User: What is the target?

Advisor: It is a RelE/ParE family toxin from a type II toxin-antitoxin system of Roseburia inulinivorans, possibly just one domain of the protein.

User: The target sequence is MFKIIFYEDKNGKCELQRYLIELKRKADNGNKNARINLNKIVAYIDMLEEMGTRIGEPITKHLYGEIWELRPQGNRILYAYYENDTFILLHHFKKKTRKTPKRELEKAVNNLQDYRERMEK

The starting binder, a nanobody, is QVKLEESGGGLVQAGRSLRLSCAASEHLDDFQFMGWFRQAPGKERESVAVIVNEDDEGSYADSVKGRFTISRDNAKKTLYLQMNSLKPEDTAVYYCAAFRERGSKPSSWGQGTQVTVSS

Folding the sequences together gives this model.
Amino acid sequence: MFKIIFYEDKNGKCELQRYLIELKRKADNGNKNARINLNKIVAYIDMLEEMGTRIGEPITKHLYGEIWELRPQGNRILYAYYENDTFILLHHFKKKTRKTPKRELEKAVNNLQDYRERMEK
Amino acid sequence: QVKLEESGGGLVQAGRSLRLSCAASEHLDDFQFMGWFRQAPGKERESVAVIVNEDDEGSYADSVKGRFTISRDNAKKTLYLQMNSLKPEDTAVYYCAAFRERGSKPSSWGQGTQVTVSS
């Protein structure tokens, strides 16, 4: 079993958490697509927490270096392993193309570096 | 521990249909989600279809969308995969899996059922 950490920037902002809160608000107001989307994202995060990367594609995929990708339909969550059986969810974006854009990967890499610098000081 | 038993695999000609069943030892509503996975020889395991507890619609891998349908019968504690318009590329061992909410009990996998599609 693994630990899941949501990346927060230096101001304590977490883009993924904000997105999930908005999905829940819409779902509670009867938006079925938001409820399905929320349930898939939560389920994929819970699967990562229980099994790690061994659940395989298409649920998760290694992208580049330390960066992995959770693939809940319509969404992508970039994450990395960090010591002591911990995964850090670094960046979320909505899928628009089959291939992960370089910009999104770079953002995840930058967020991982920011996390390490702040936690290691 | 939950037990999952797949059945319904076999040898079938391309273009034909098969229906896989997964009998569970517990109520299906006890799982956060369930799914079908497959592994072809020499390839990595891939997700085929998943169904989330509060949703009667499944989510599908692009390769099977429009051809496969995941469904469940809560009274029979059974998960189904209807596979239509089968292709040789669908040849694999198919596994049923059930996943619980975080912090309860570990997920469970069936032993698998072979599906072979001849051209």
């Amino acid at each position: 079993m693994f630990k899941i950490i949501f990346y927060e920037d230096k101001n304590g902002k977490c883009e993924l958490q904000r997105y999930l809160i908005e999905l829940k608000r819409k779902a509670d107001n009867g938006n079925k697509n938001a409820r399905i989307n929320l349930n898939k994202i939560v389920a994929y995060i819970d699967m990562l927490e229980e099994m790690g990367t061994r659940i395989g594609e298409p649920i998760t995929k290694h992208l580049y270096g330390e960066i992995w990708e959770l693939r809940p339909q319509g969404n992508r969550i970039l994450y990395a392993y960090y010591e002591n059986d911990t995964f850090i969810l670094l960046h979320h974006f909505k899928k628009k193309t089959r291939k992960t854009p370089k910009r999104e990967l770079e953002k995840a890499v930058n967020n991982l570096q920011d996390y390490r610098e702040r936690m290691e000081k | 521990q939950v037990k999952l038993e797949e059945s319904g695999g076999g040898l079938v000609q391309a273009g034909r249909s098969l229906r896989l069943s997964c009998a569970a030892s517990e109520h299906l509503d006890d799982f956060q989600f369930m799914g079908w996975f497959r592994q072809a020889p020499g390839k990595e395991r891939e997700s085929v279809a998943v169904i989330v507890n509060e949703d009667d619609e499944g989510s599908y891998a692009d390769s099977v969308k429009g051809r496969f349908t995941i469904s469940r019968d809560n009274a029979k504690k059974t998960l189904y995969l209807q596979m239509n318009s089968l292709k040789p590329e669908d040849t694999a061992v198919y596994y049923c899996a059930a996943f619980r909410e975080r912090g309860s009990k570990p997920s469970s996998w069936g032993q698998g059922t072979q599906v072979t599609v001849s051209s």

Where does it sit?

Advisor: It lies against a largely helical stretch of the target, from R35 to I55, which leads into a loop from G56 to I59. Numbering is sequential along each chain, with no antibody scheme. All structures and outcomes here are computed predictions, with no experimental measurements behind them.

In the binder's CDR1, Q32 and F33 rest on target A43, with Q32 also hydrogen bonding to D46 and F33 touching M47. In CDR2, V52 meets target N39, D55 meets I36, and E54 forms a salt bridge with R35. CDR3's R102 pairs with target E49, and framework W109 lies on target M51.

User: Take this as the baseline, to be replaced whenever a design beats it. What does R102M in CDR3 do?

Advisor: R102M underperforms in silico. The arginine lies against target E49 and forms a salt bridge with it, whereas the methionine design has no reliable pose. Methionine keeps a long side chain but has no charge, so losing that pairing is a plausible cause.

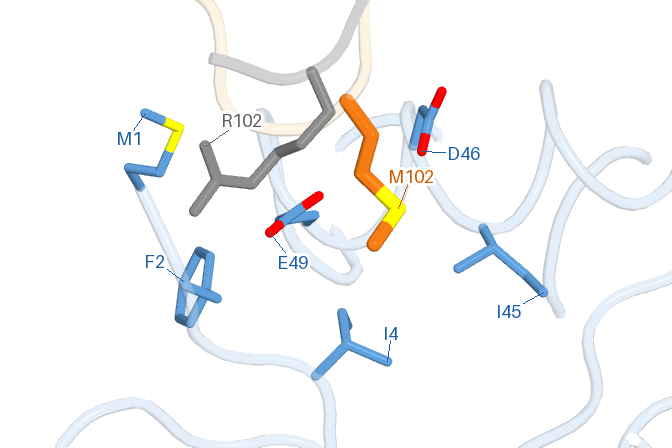
R102M overlaid on the earlier pose near target D46 and E49, with the old side chain gray, the new one orange and target residues blue. In every panel, a dashed line is a polar contact in that particular model; the discussion ignores those that don't recur across predictions.

User: What about G103L, next door?

Advisor: The calculation disfavors it. The glycine has no lasting target contact, and with leucine the binder cannot be placed confidently. Contacts do not explain this, though the loop may need glycine's small size or flexibility.

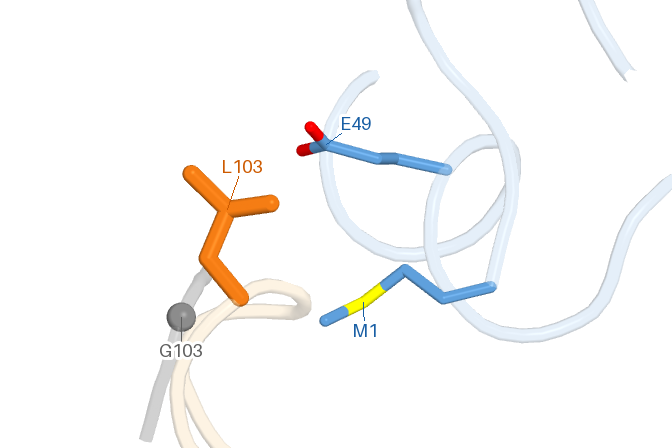
G103L overlaid on the earlier pose, with target M1 and E49.

User: And E54D in CDR2?

Advisor: It comes out about level with the baseline. The glutamate forms a salt bridge with target R35, and aspartate offers the same charge on a shorter arm. The new pose is uncertain, so I cannot say whether the bridge survives.

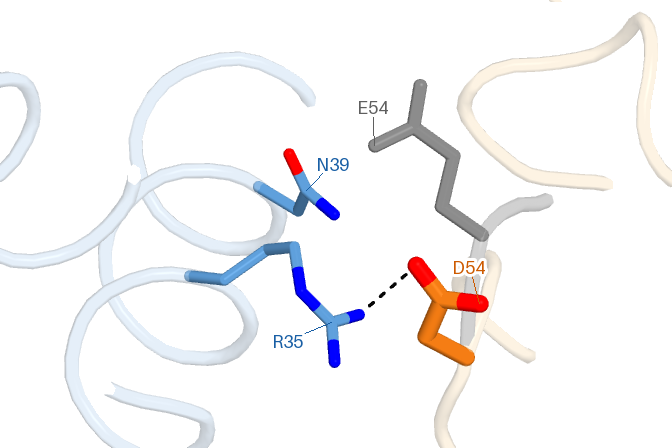
E54D with target R35 and N39.

User: How does the binder's E57W, also in CDR2, fare?

Advisor: Predicted binding is essentially unchanged. Neither glutamate nor tryptophan keeps hold of the target, so the large ring apparently finds no surface to cover. The starting design remains the baseline.

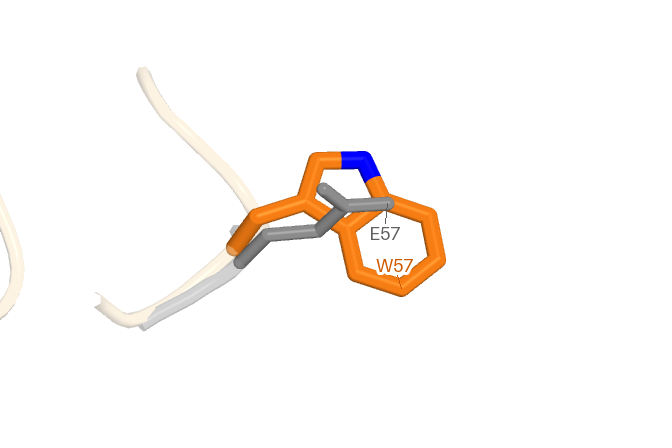
E57W, with the old binder overlaid on the new pose and no target residue close enough to draw.

User: What happens with S107P in CDR3?

Advisor: S107P outperforms the baseline in silico and is carried forward. Serine only grazes target E50, while proline sits against it. The ring probably offers more surface to the nonpolar stem of that glutamate, and it may also stiffen the loop.

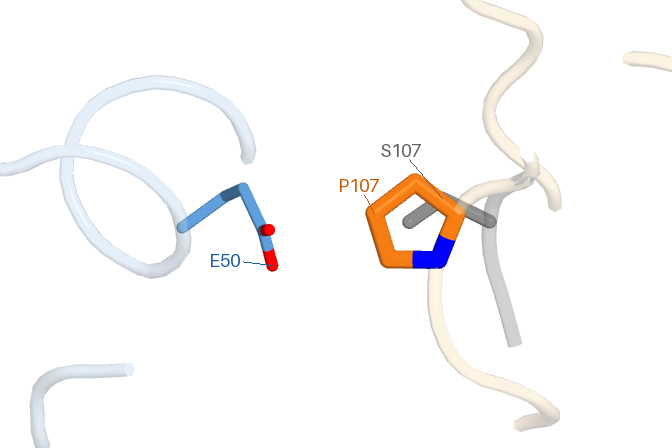
S107P beside target E50, with the old binder overlaid on the new pose.

User: How about N53I+R102D, in CDR2 and CDR3?

Advisor: This design is expected to be a much weaker binder. In the baseline, N53 just brushes target N39, while R102 forms salt bridges with target D46 and E49. No dependable pose emerges after the mutations. An aspartate facing those acids would likely be repelled, but the share due to N53I cannot be separated out.

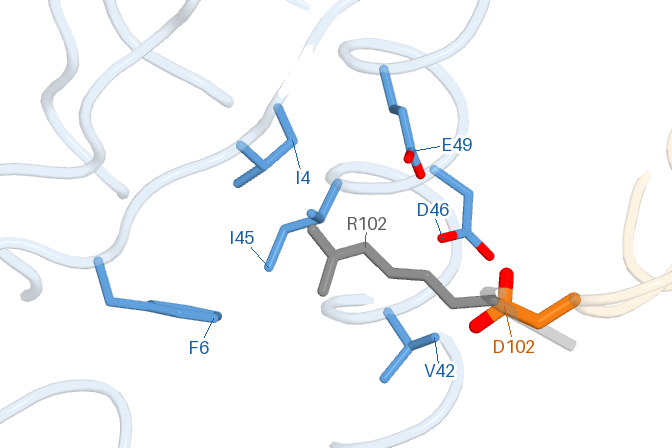
R102D with nearby target residues, including V42, D46 and E49.

User: What if position 107 changes again, with P107L?

Advisor: The calculation shows no real preference, so proline stays. Leucine rests on target M47 where proline rests on E50, and binder F99 picks up contact with target D46. It looks like an even exchange of one packing partner for another.

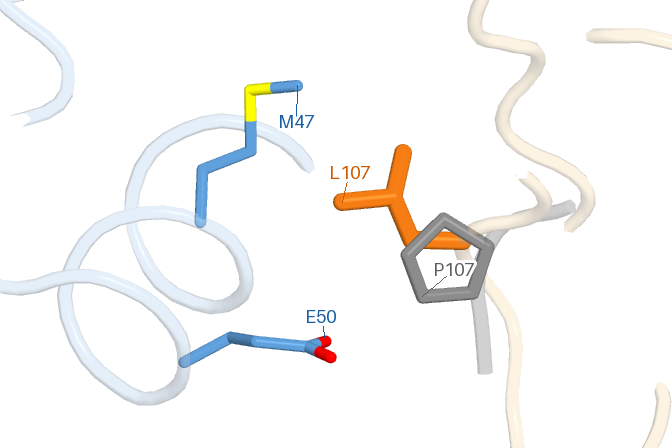
P107L with target M47 and E50, the old binder overlaid on the new pose.

User: And F33L+F99L, in CDR1 and CDR3?

Advisor: The pair is favored by the calculation and joins S107P in the baseline. F33 covers target A43, D46 and M47, whereas L33 covers A43 and Y44. F99 has no consistent contact, but L99 reaches target A43 and M47. Smaller hydrophobic side chains may fit this helix face more closely than rigid rings, though this design alone cannot divide the credit.

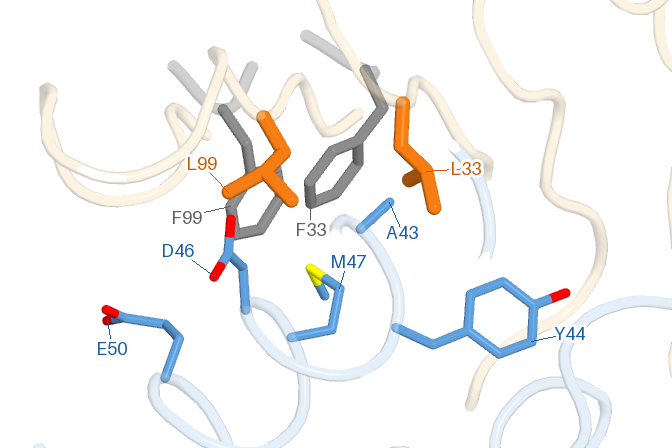
F33L+F99L with target A43, Y44, D46, M47 and E50.

User: What comes of S59V+R102F, in CDR2 and CDR3?

Advisor: It underperforms by a wide margin in silico. In the current baseline, binder S59 lies on target P58 and R102 lies on target V42. The mutated binder has no trustworthy pose. Both mutations replace polar groups with hydrophobic ones, and either could be responsible.

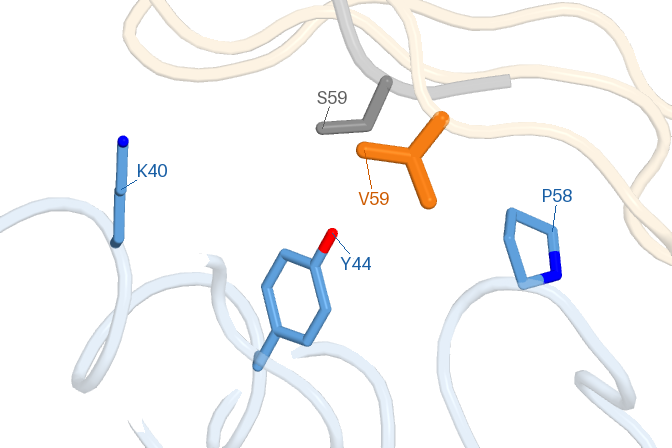
S59V with target K40, Y44 and P58.

User: What about L99D+R102Y, both in CDR3?

Advisor: A weaker binder is expected. L99 gives up its packing on target A43 and M47 for an aspartate close to the like-charged D46, and Y102 loses the arginine's contact with target V42. Binder E57 gains a hydrogen bond to target Q73 and P107 reaches M47, apparently without compensating. Repulsion and lost packing are both plausible, but neither mutation is isolated.

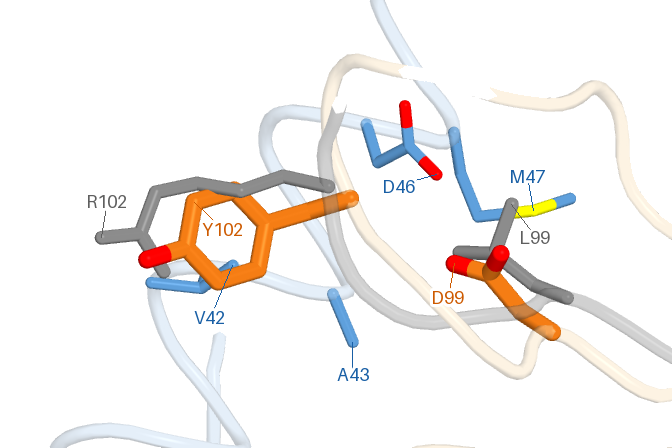
L99D+R102Y with target V42, A43, D46 and M47.

User: How does P106S in CDR3 do?

Advisor: It roughly ties with the baseline in silico and is not kept. Proline makes only glancing contact with target E50, while serine hydrogen bonds to it, and binder P107 gains contact with target M47. A surface hydrogen bond competes with water, which may be why it adds so little.

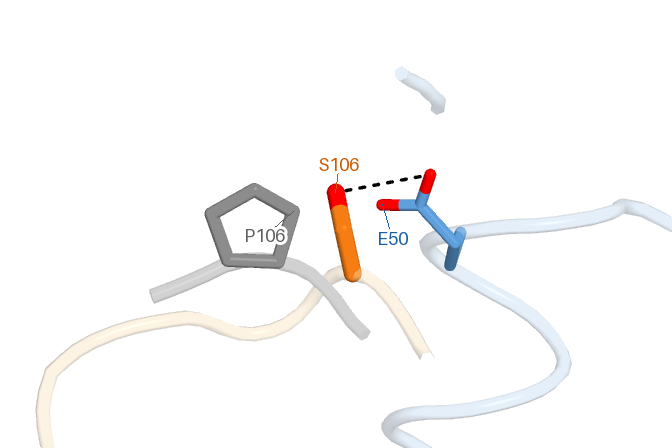
P106S with target E50.

User: And restoring the CDR3 phenylalanine with L99F?

Advisor: Little changes in the prediction, and L99 stays. Leucine contacts target A43 and M47, while phenylalanine contacts M47 and M51. Binder Q32 and S59 also gain hydrogen bonds to target D46 and Y44, respectively. Either hydrophobic residue seems acceptable here. Since this design keeps L33, it suggests that F33L supplies much of the earlier pair's benefit.

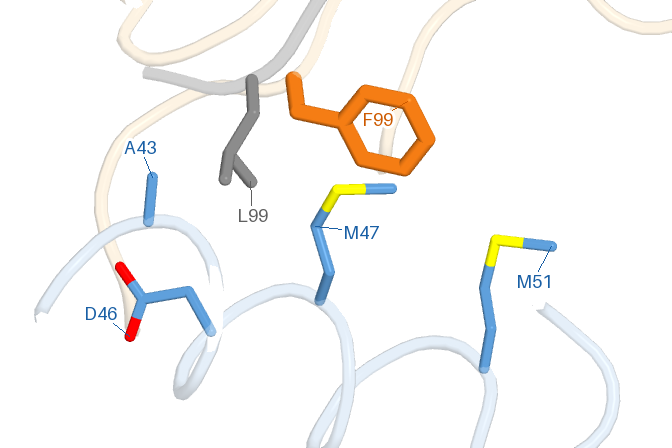
L99F with target A43, D46, M47 and M51.

User: What does D55G+S59G do in CDR2?

Advisor: The calculation disfavors this pair. Binder D55 lies on target I36 and forms a salt bridge with K40, and glycine keeps neither contact. G59 only skims target Y44, P58 and Q73, where serine sits against P58. A salt bridge from binder E44 to target R54 also disappears.

There are gains, with binder Q32 hydrogen bonding to target D46, the binder's G58 backbone to Q73, and L33 touching M47. The lost side-chain contacts, and perhaps a floppier loop, seem to outweigh them, though the mutations cannot be judged separately.

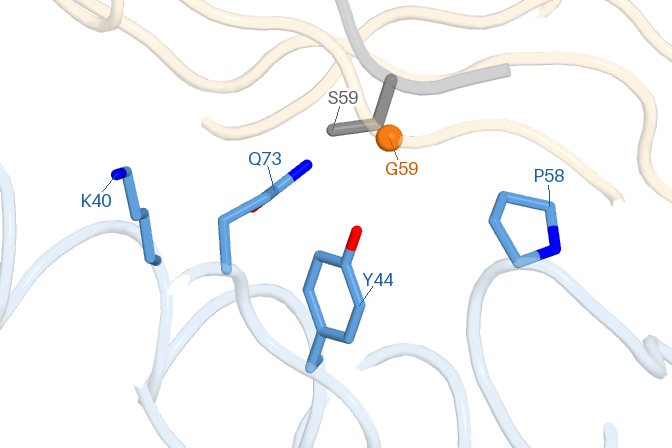
S59G with target K40, Y44, P58 and Q73.

User: What about V52Q, in the same loop?

Advisor: V52Q is expected to bind more weakly. Valine nestles against target N39 and K40, while glutamine keeps only K40. Binder Q32 shifts from target A43 to N39, and L33 loses Y44, although binder V50 gains target P58 and P107 gains M47. The longer, polar side chain may disturb a fit that suits compact valine.

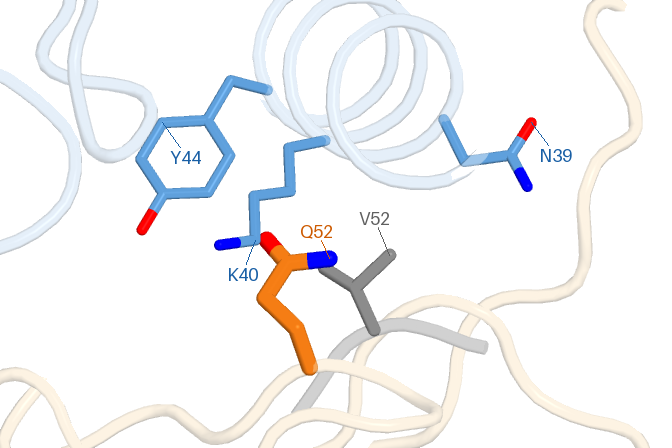
V52Q with target N39, K40 and Y44.

User: How does P107L fare on the present baseline?

Advisor: It strongly outperforms in silico and becomes the baseline. Proline contacts target E50, while leucine now spans M47, E50 and M51. Binder Q32 gains a hydrogen bond to target D46, L33 gains M47 and framework S47 gains I55, while Q32 leaves A43 and binder F37 leaves M47.

Leucine is a good chemical match for the flexible, nonpolar methionines. The same mutation is neutral when the binder has F33 and F99, so the leucines at those positions may let it settle more fully onto the helix.

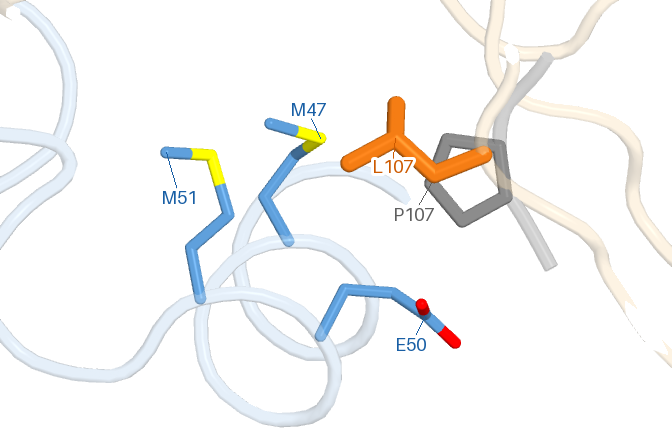
P107L with target M47, E50 and M51.

User: And D55Y in CDR2?

Advisor: It is disfavored by the calculation, so the aspartate stays. Tyrosine moves to target K32, giving up the packing on I36 and the salt bridge with K40. Binder D56 takes over a salt bridge to K40 and S59 hydrogen bonds to it, yet these apparently fall short. A small acid seems to suit this spot better than a bulky ring.

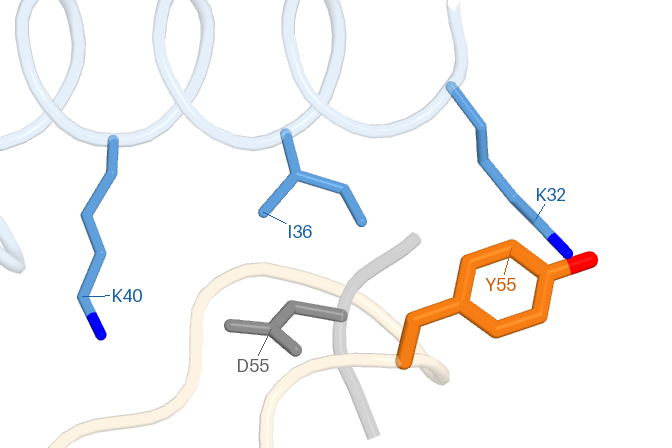
D55Y with target K32, I36 and K40.

User: Which design is best overall, and what does this target want?

Advisor: The best is F33L+F99L+S107L, which has a confidently modelled interface and is expected to be a much stronger binder than the start.

Its sequence is QVKLEESGGGLVQAGRSLRLSCAASEHLDDFQLMGWFRQAPGKERESVAVIVNEDDEGSYADSVKGRFTISRDNAKKTLYLQMNSLKPEDTAVYYCAALRERGSKPLSWGQGTQVTVSS

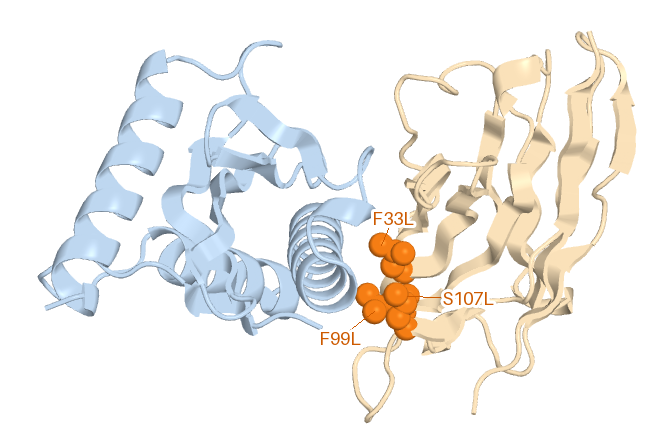
The final complex, with the target pale blue, the binder pale orange and side chains that differ from the start as orange spheres.

The predictions favor hydrophobic cover over target A43, Y44, M47 and M51. That means leucine at binder 33, leucine or phenylalanine at 99, and leucine at 107, whose benefit depends on the surrounding residues. Framework F37 and W109 add packing on target M51.

Around this core, they favor compact V52 against target N39 and K40, and acids at binder 54 and 55 facing target R35 and K40. Binder Q32 hydrogen bonds to target D46. Binder S47, V50, S59, A61 and D62 meet the target's I55 to I59 stretch, although, apart from S59, these are never mutated.

The predictions argue against bulk at binder 55 or 103, glutamine at 52, and probably acids at 99 or 102 near the target's acidic D46 and E49. R102 is best retained: it has no listed contact in the final interface, but every design that replaces it underperforms in silico.